Designing a minibinder against an Aeromonas DUF4468 protein

The target is a DUF4468 domain-containing protein from Aeromonas. The site considered here is built from helices, strands and the loops between them, and it mixes hydrophobic, polar and charged residues.

Target sequence: MNKWILGAVAAVSLTGCVSAPADKPVNPADTEFAQVYDAPGMSKGQIYEGILKWIAENFKSAKSVIEYQNANDGVLIGNGMLNYPCNSFDCIGKAAWKVKFTMKVETKDGKFKTDFKNLLLDIPAVVNQFGSYPAMETPIQTQGDLDAVKPKLLEFGNQIKSSLTTDNPDW

Starting sequence of the 65-residue minibinder: NNNNSDYLEGDGEEERQQLKEELTSIFQEAMKEKGMTIEDVRAYLKKRGFPEDVSEAVLDALRAQ

Folding the sequences together gives this model.
């Protein structure tokens, strides 16, 4: 263990790390993900109705449809769409892309769970004076695209949680 | 639509408006940081094949500054 040549380990770090994560192939298992959220003091039914209201208010702006709802089981399943998340020039070539997804919500007393799957990138057709490229739809295949999309989908759960605490007035 | 699937379609107008605003913000920053001109932005929008209504709205917003 007295190999002070460990100092040469610093040279290893130069492999810099930096360039590849965005282009790295995604593990397909990582393209389905879930999160549990606390909703203390609320019954399953109250949470279910609150989430239904949130979907009605928010999914109008992101092309979406409820495919299944069951109030007794506290389950909602819907398909949604949002613009590809891009806030800088580095991703601007993707700014017109859409992200399609399936969201499942399960409710219990005091908590709910969101589950996202079937993530698809809708890439629009491009037509210019030199050619045309057809529209295409593809699963998320790179870690960079997953890293861009996943936080935005998980934020829906935070928005739902916040809406449940503010949209429950005493009347 | 056909398989009872999509009666809550998102408002395409709202999505396009959001895209116009996002692109305008991105190109405003690119003009400041990278020295892009309005002509550079116009050429880029054409090269990428953005919808014409989106492109014109972005260019109009950038010109109004």
């Amino acid at each position: 263990m007295n190999k002070w040549i460990l100092g040469a380990v610093a040279a290893v770090s130069l492999t810099g790390c930096v360039s590849a994560p965005a282009d790295k192939p995604v593990n397909p298992a990582d393209t389905e993900f879930a999160q549990v959220y606390d909703a203390p003091g609320m019954s399953k039914g109250q949470i279910y109705e609150g989430i239904l209201k949130w979907i009605a208010e928010n999914f109008k702006s992101a092309k979406s449809v409820i495919e299944y709802q069951n109030a007794n089981d506290g389950v909602l399943i819907g398909n949604g769409m949002l613009n590809y998340p891009c806030n800088s020039f580095d991703c601007i070539g993707k700014a017109a892309w859409k992200v399609k997804f399936t969201m499942k919500v399960e409710t219990k007393d005091g908590k709910f769970k969101t589950d996202f799957k079937n993530l698809l990138l809708d890439i629009p057709a491009v037509v210019n004076q030199f050619g045309s490229y057809p529209a295409m739809e593809t699963p998320i295949q790179t870690q960079g695209d997953l890293d861009a999309v996943k936080p935005k989908l998980l934020e829906f759960g935070n928005q739902i949680k916040s809406s449940l605490t503010t949209d429950n007035p005493d009347w | 639509n056909n398989n009872n699937s999509d009666y809550l379609e998102g408002d395409g107008e709202e999505e396009r408006q959001q895209l116009k605003e996002e692109l305008t913000s991105i190109f405003q920053e690119a003009m400041k940081e990278k020295g892009m001109t309005i002509e550079d932005v116009r050429a880029y929008l054409k090269k990428r094949g953005f919808p014409e209504d989106v492109s014109e709205a972005v260019l109009d917003a950038l010109r109004a500054q």

Every structure and effect described here is computed, and none has been confirmed by experiment. Each step makes one substitution in the binder and compares the result with the parent, meaning the best design so far.

The first step is R48K, in the binder's second helix. The starting design cannot be placed reliably on the target, so R48 has no assignable contacts. What R48K produces in the prediction is essentially unaltered binding, and it is not kept. One positive side chain replaces another, and the placement stays uncertain.

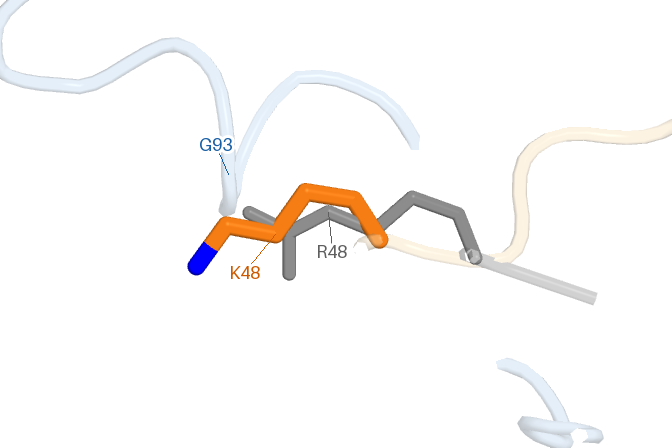
R48K beside target G93, with the old side chain in gray, the new one in orange and the target in blue. The close-ups each come from a single predicted structure, whose polar contacts are dashed; the text goes by what most predictions agree on, which may be fewer bonds.

I26L changes the branching of a hydrophobic side chain in the first helix, whose partners are likewise undefined. Per the model, I26L probably impairs recognition of the target, so the isoleucine stays. The variant has no dependable pose either, and contacts cannot explain the loss.

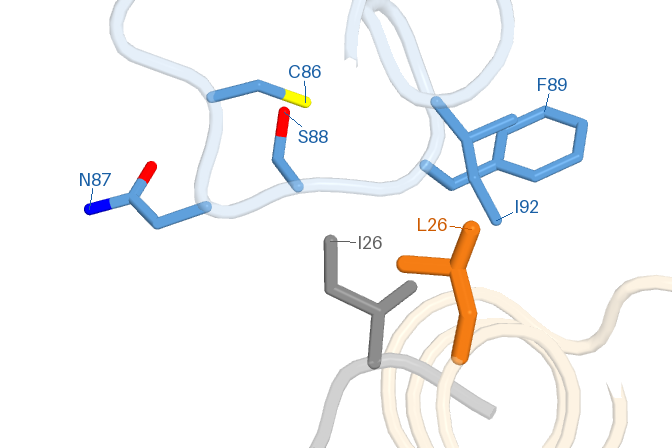
I26L with target C86, N87, S88, F89 and I92.

K47S replaces a second-helix lysine, again without known contacts, by a small neutral residue. After K47S, the binder is expected to show roughly the parent's affinity. Its position on the target remains unresolved, and the substitution is left behind.

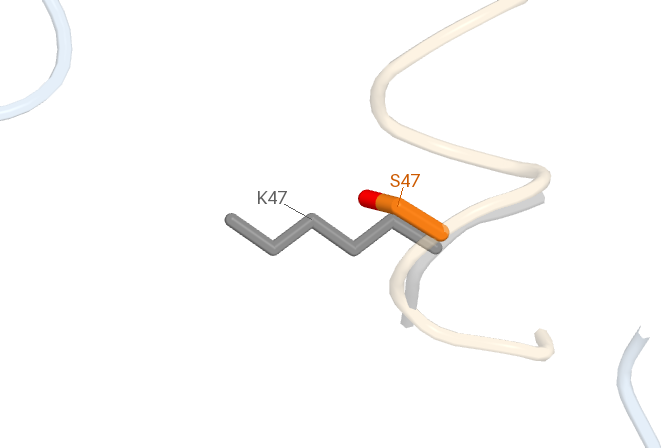
K47S, with the old binder laid onto the new pose and no target residue near enough to draw.

L19I moves a branch point closer to the backbone of the first helix, at a leucine that cannot be assigned a partner. The L19I variant shows poorer predicted binding and is dropped. With neither design reliably docked, the cause is unclear.

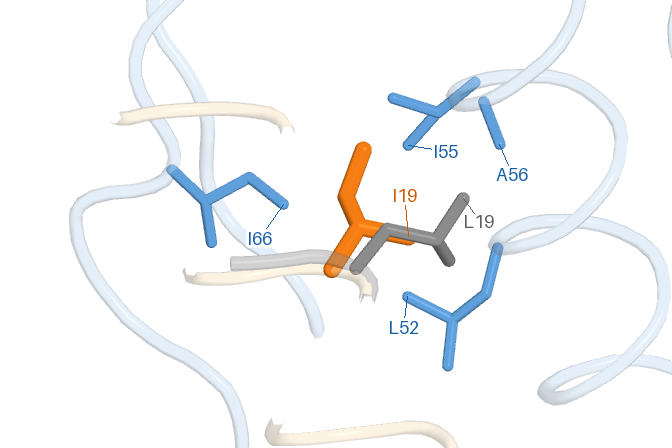
L19I, with the old binder laid onto the new pose, near target L52, I55, A56 and I66.

R48Y returns to the unplaced arginine of the second helix and makes it aromatic. What R48Y produces is far tighter predicted binding, and this variant becomes the parent. The binder now takes a defined pose, with Y48 lying against target I92 and G93. A flat ring plausibly suits this patch, where a hydrophobic side chain adjoins the exposed backbone of a glycine, better than the flexible, charged chain of arginine or lysine.

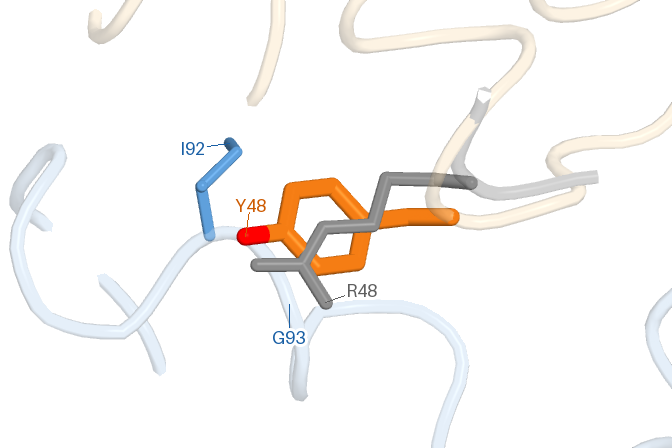
R48Y with target I92 and G93.

Y44A removes a ring one turn earlier in the same helix, where it rests on target F89. Per the model, Y44A probably leaves recognition intact, and the parent stands. A44 makes no lasting contact, but the pose shifts and binder F50 comes against target I92, which may make up for the missing ring.

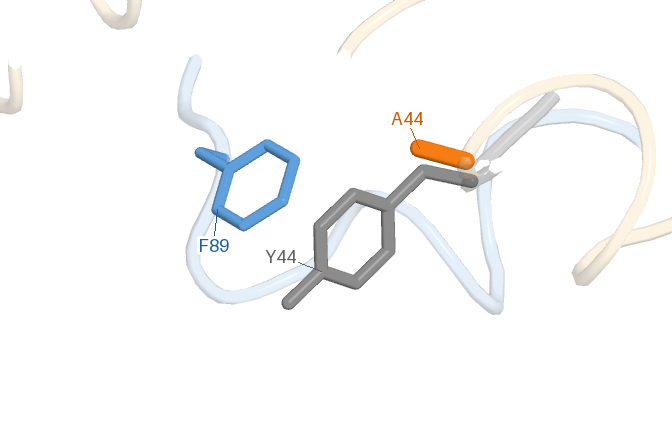
Y44A with target F89.

E9A trims a glutamate in the binder's N-terminal loop that only grazes target K60. After E9A, the computed affinity is about level with the parent's, and the substitution is not adopted. A9 merely brushes target K63 and M81, so one marginal contact seems to be traded for others.

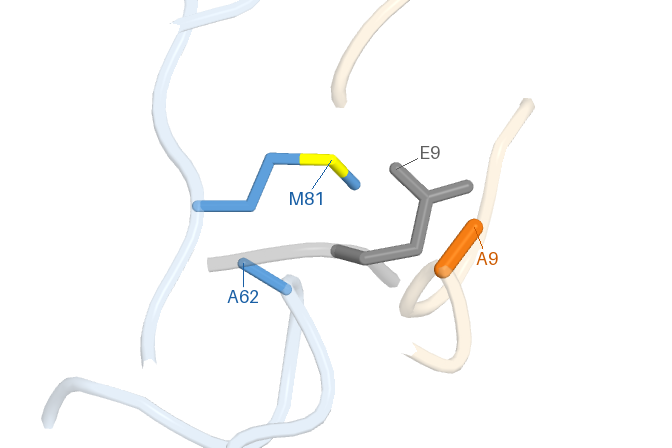
E9A, with the old binder laid onto the new pose, near target A62 and M81.

Y44K puts a positive charge in place of the tyrosine that leans on target F89. The Y44K variant shows poorer modelled binding and is set aside. The pose moves, and K44 hardly reaches F89. Since alanine is tolerated here, losing the ring is unlikely to be the whole cause; a charge beside a hydrophobic surface is the likelier problem.

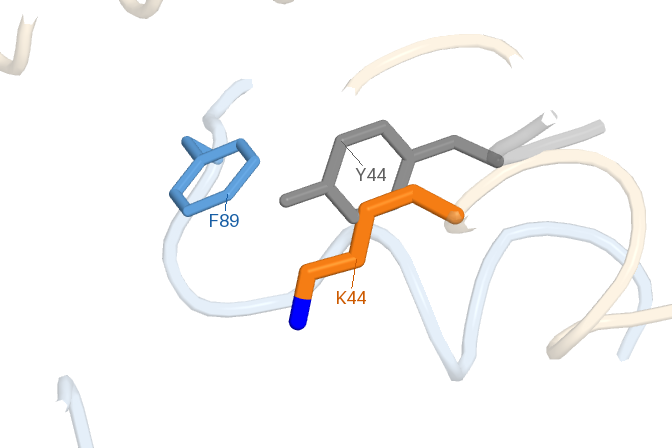
Y44K with target F89.

F50Y adds a hydroxyl to a ring in the loop after the second helix, where phenylalanine sits against target A95 and A96. What F50Y produces in the model is tighter binding, and it joins R48Y in the parent. The pose adjusts, and Y50 hydrogen-bonds to the backbone of target I92 and A95. The gain probably comes from engaging main-chain groups that a phenylalanine side chain cannot bond with.

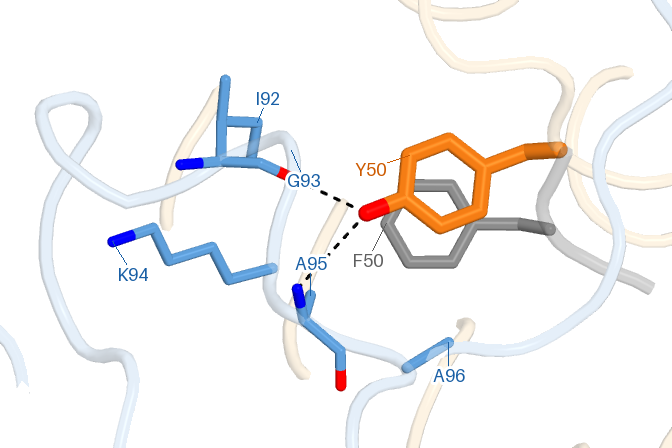
F50Y with target I92, G93, K94, A95 and A96.

L19F enlarges a first-helix leucine that now nestles against target A95 and A96. Per the model, L19F probably impairs recognition, and leucine is retained. F19 meets the same alanines, but the binder shifts and its Y50 loses the hydrogen bond to the A95 backbone. The ring appears too bulky to fit without disturbing its neighbours.

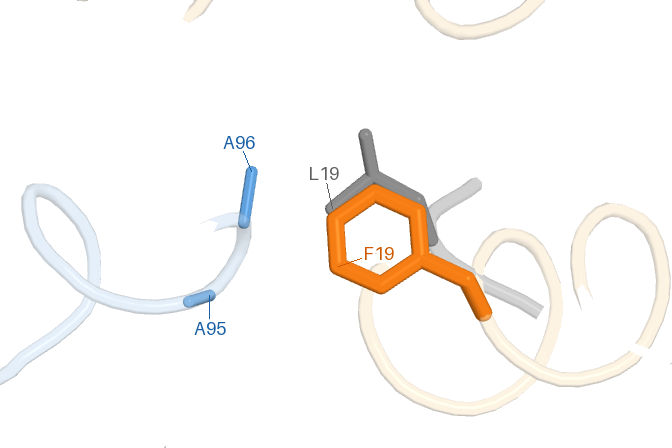
L19F with target A95 and A96.

E22K reverses a charge on the first helix, where glutamate makes only glancing contact with target Y84, C86 and A95. After E22K, the binder shows a predicted gain in affinity over the parent, and the substitution is carried forward. In a shifted pose, K22 hydrogen-bonds to the backbone of Y84 and A95 and lies along A95. Backbone carbonyls need a hydrogen-bond donor, which lysine offers and glutamate does not, and this likely explains the preference.

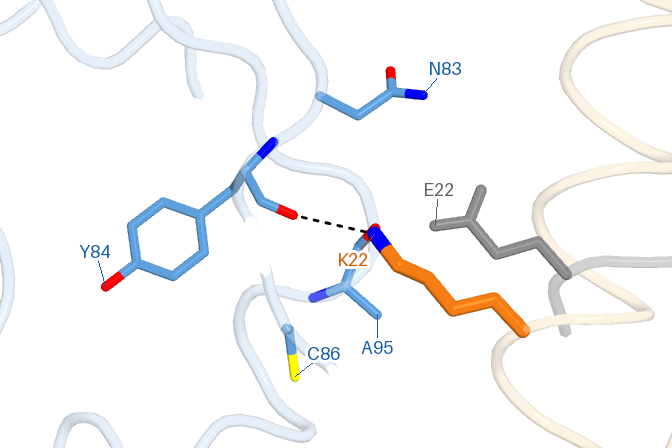
E22K with target N83, Y84, C86 and A95.

E9A is now tried on the E22K/R48Y/F50Y parent, in which E9 has no persistent contact with the target. The E9A variant shows better predicted binding and becomes the parent. The backbone of A9 hydrogen-bonds to target S61 and to the backbone of M81, while the residue fits against M81 and K98. Nearby, binder D11 gains contact with target S61 and a hydrogen bond to the A62 backbone, and binder E15 settles against target K98.

A small side chain seems to let the loop lie close to the target. The same substitution is neutral in the earlier parent, perhaps because the loop comes within reach only after the intervening shifts in pose. The value of a substitution can depend on the design that receives it.

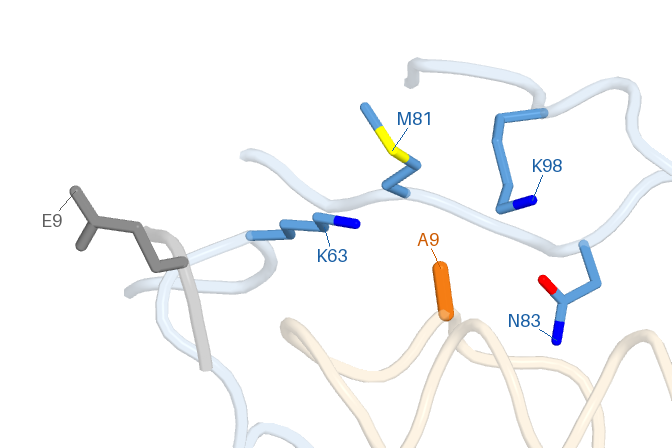
E9A, with the old binder laid onto the new pose, near target K63, M81, N83 and K98.

N1S alters the binder's first residue, which only skims target N58. What N1S produces is essentially unaltered binding in the model, and it is not kept. S1 holds no stable contact, as would be expected of a mobile chain end.

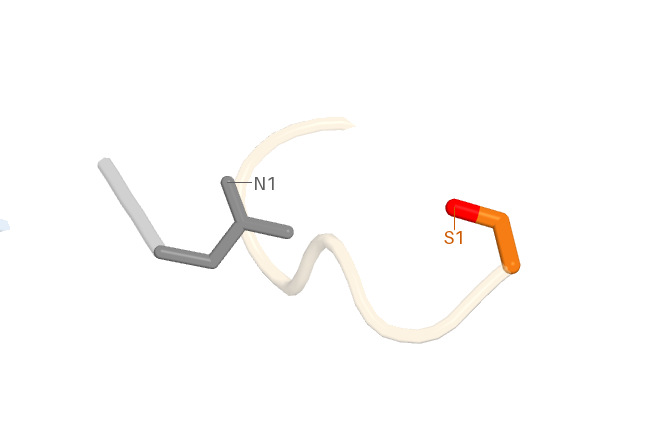
N1S, with the old binder laid onto the new pose and no target residue near enough to draw.

Y44V puts a small branched hydrophobic residue where tyrosine contacts target F89. Per the model, Y44V probably leaves recognition intact, and the parent keeps its tyrosine. V44 touches both F89 and I92 of the target. Taken with the alanine and lysine variants, this suggests that size matters less here than avoiding a positive charge.

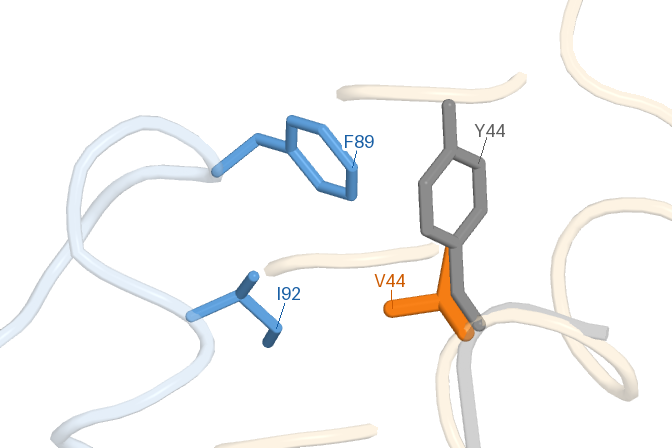
Y44V with target F89 and I92.

F27D swaps a first-helix phenylalanine, pressed against target F89 and I92, for a short acid. After F27D, the binder shows a large predicted loss in affinity, and the variant is discarded. D27 has only a faint contact with target N87. The substitution probably costs twice, removing hydrophobic packing and bringing a charge to a nonpolar patch.

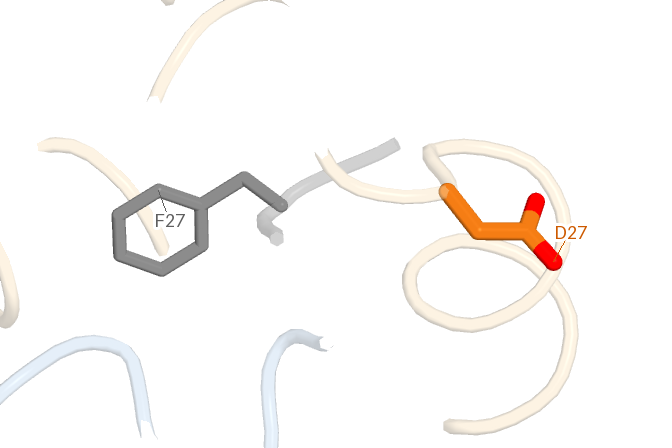
F27D, with the old binder laid onto the new pose and no target residue near enough to draw.

Y7F takes the hydroxyl off a tyrosine in the N-terminal loop that pairs backbone to backbone with target N83 and lies against K152. The Y7F variant shows about the same computed binding, and the parent is unchanged. F7 preserves both interactions, so the hydroxyl seems dispensable here, in contrast to position 50.

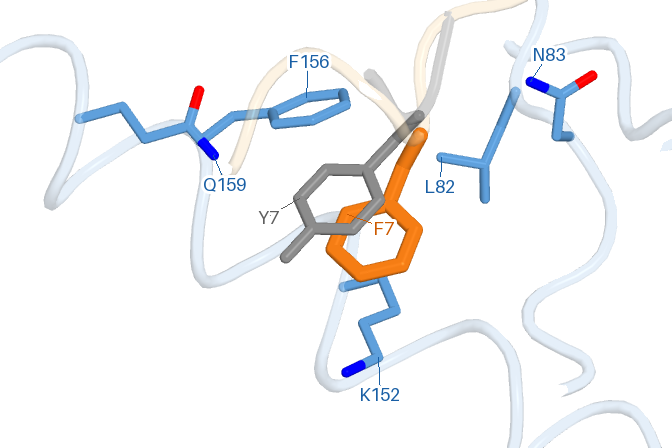
Y7F with target L82, N83, K152, F156 and Q159.

I26Y places a large ring in the first helix, where isoleucine is cradled by target C86, N87, S88, F89 and I92. What I26Y produces is far weaker predicted binding, and it is rejected. Y26 hydrogen-bonds to the C86 backbone and keeps most of these neighbours, but loses F89. Binder K22 also loses its bond to the target Y84 backbone, and binder D11 its packing on target S61, although binder N4 gains contact with target F156. Since leucine also does worse, albeit in the unplaced starting design, this spot probably favors the particular shape of isoleucine.

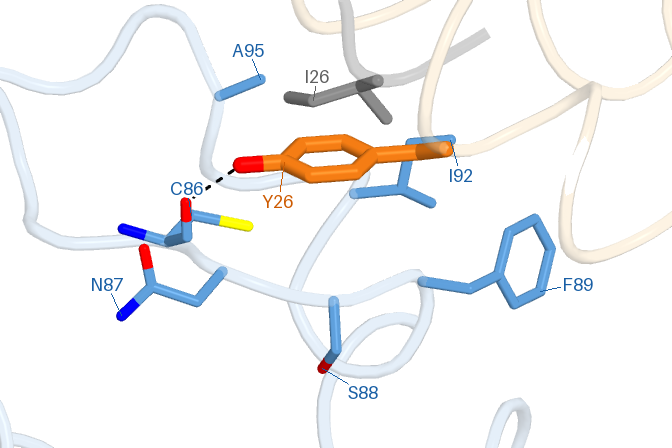
I26Y with target C86, N87, S88, F89, I92 and A95.

The best design in the series is E9A/E22K/R48Y/F50Y. It has a confidently modelled interface and is predicted to bind far better than the start.

Final sequence: NNNNSDYLAGDGEEERQQLKEKLTSIFQEAMKEKGMTIEDVRAYLKKYGYPEDVSEAVLDALRAQ

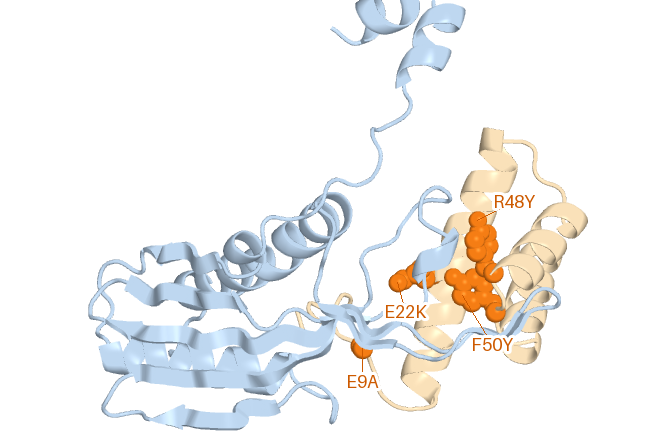
The whole final complex, with the target in pale blue, the binder in pale orange and the side chains that differ from the start as orange spheres.

The predictions favor a binder that covers the target's stretch from F89 to A96 with well-fitted hydrophobic and aromatic side chains: leucine at 19, isoleucine at 26, phenylalanine at 27 and tyrosine at 48. Around that patch they favor side chains that donate hydrogen bonds to the target's backbone, namely lysine at 22 and tyrosine at 50.

With those in place, a small residue at 9 appears to let the binder's N-terminal loop form a second contact area around target S61 and M81. In the final model, binder L8 also sits among target F59, F101 and F156, and binder E15 forms salt bridges with target K63 and K98, though no step tests either residue.

Binder positions 1, 7 and 44 tolerate the uncharged replacements tried. The predictions disfavor a charge in place of the rings next to target F89, whether aspartate at 27 or lysine at 44, and they disfavor larger rings or altered branching at 19 and 26.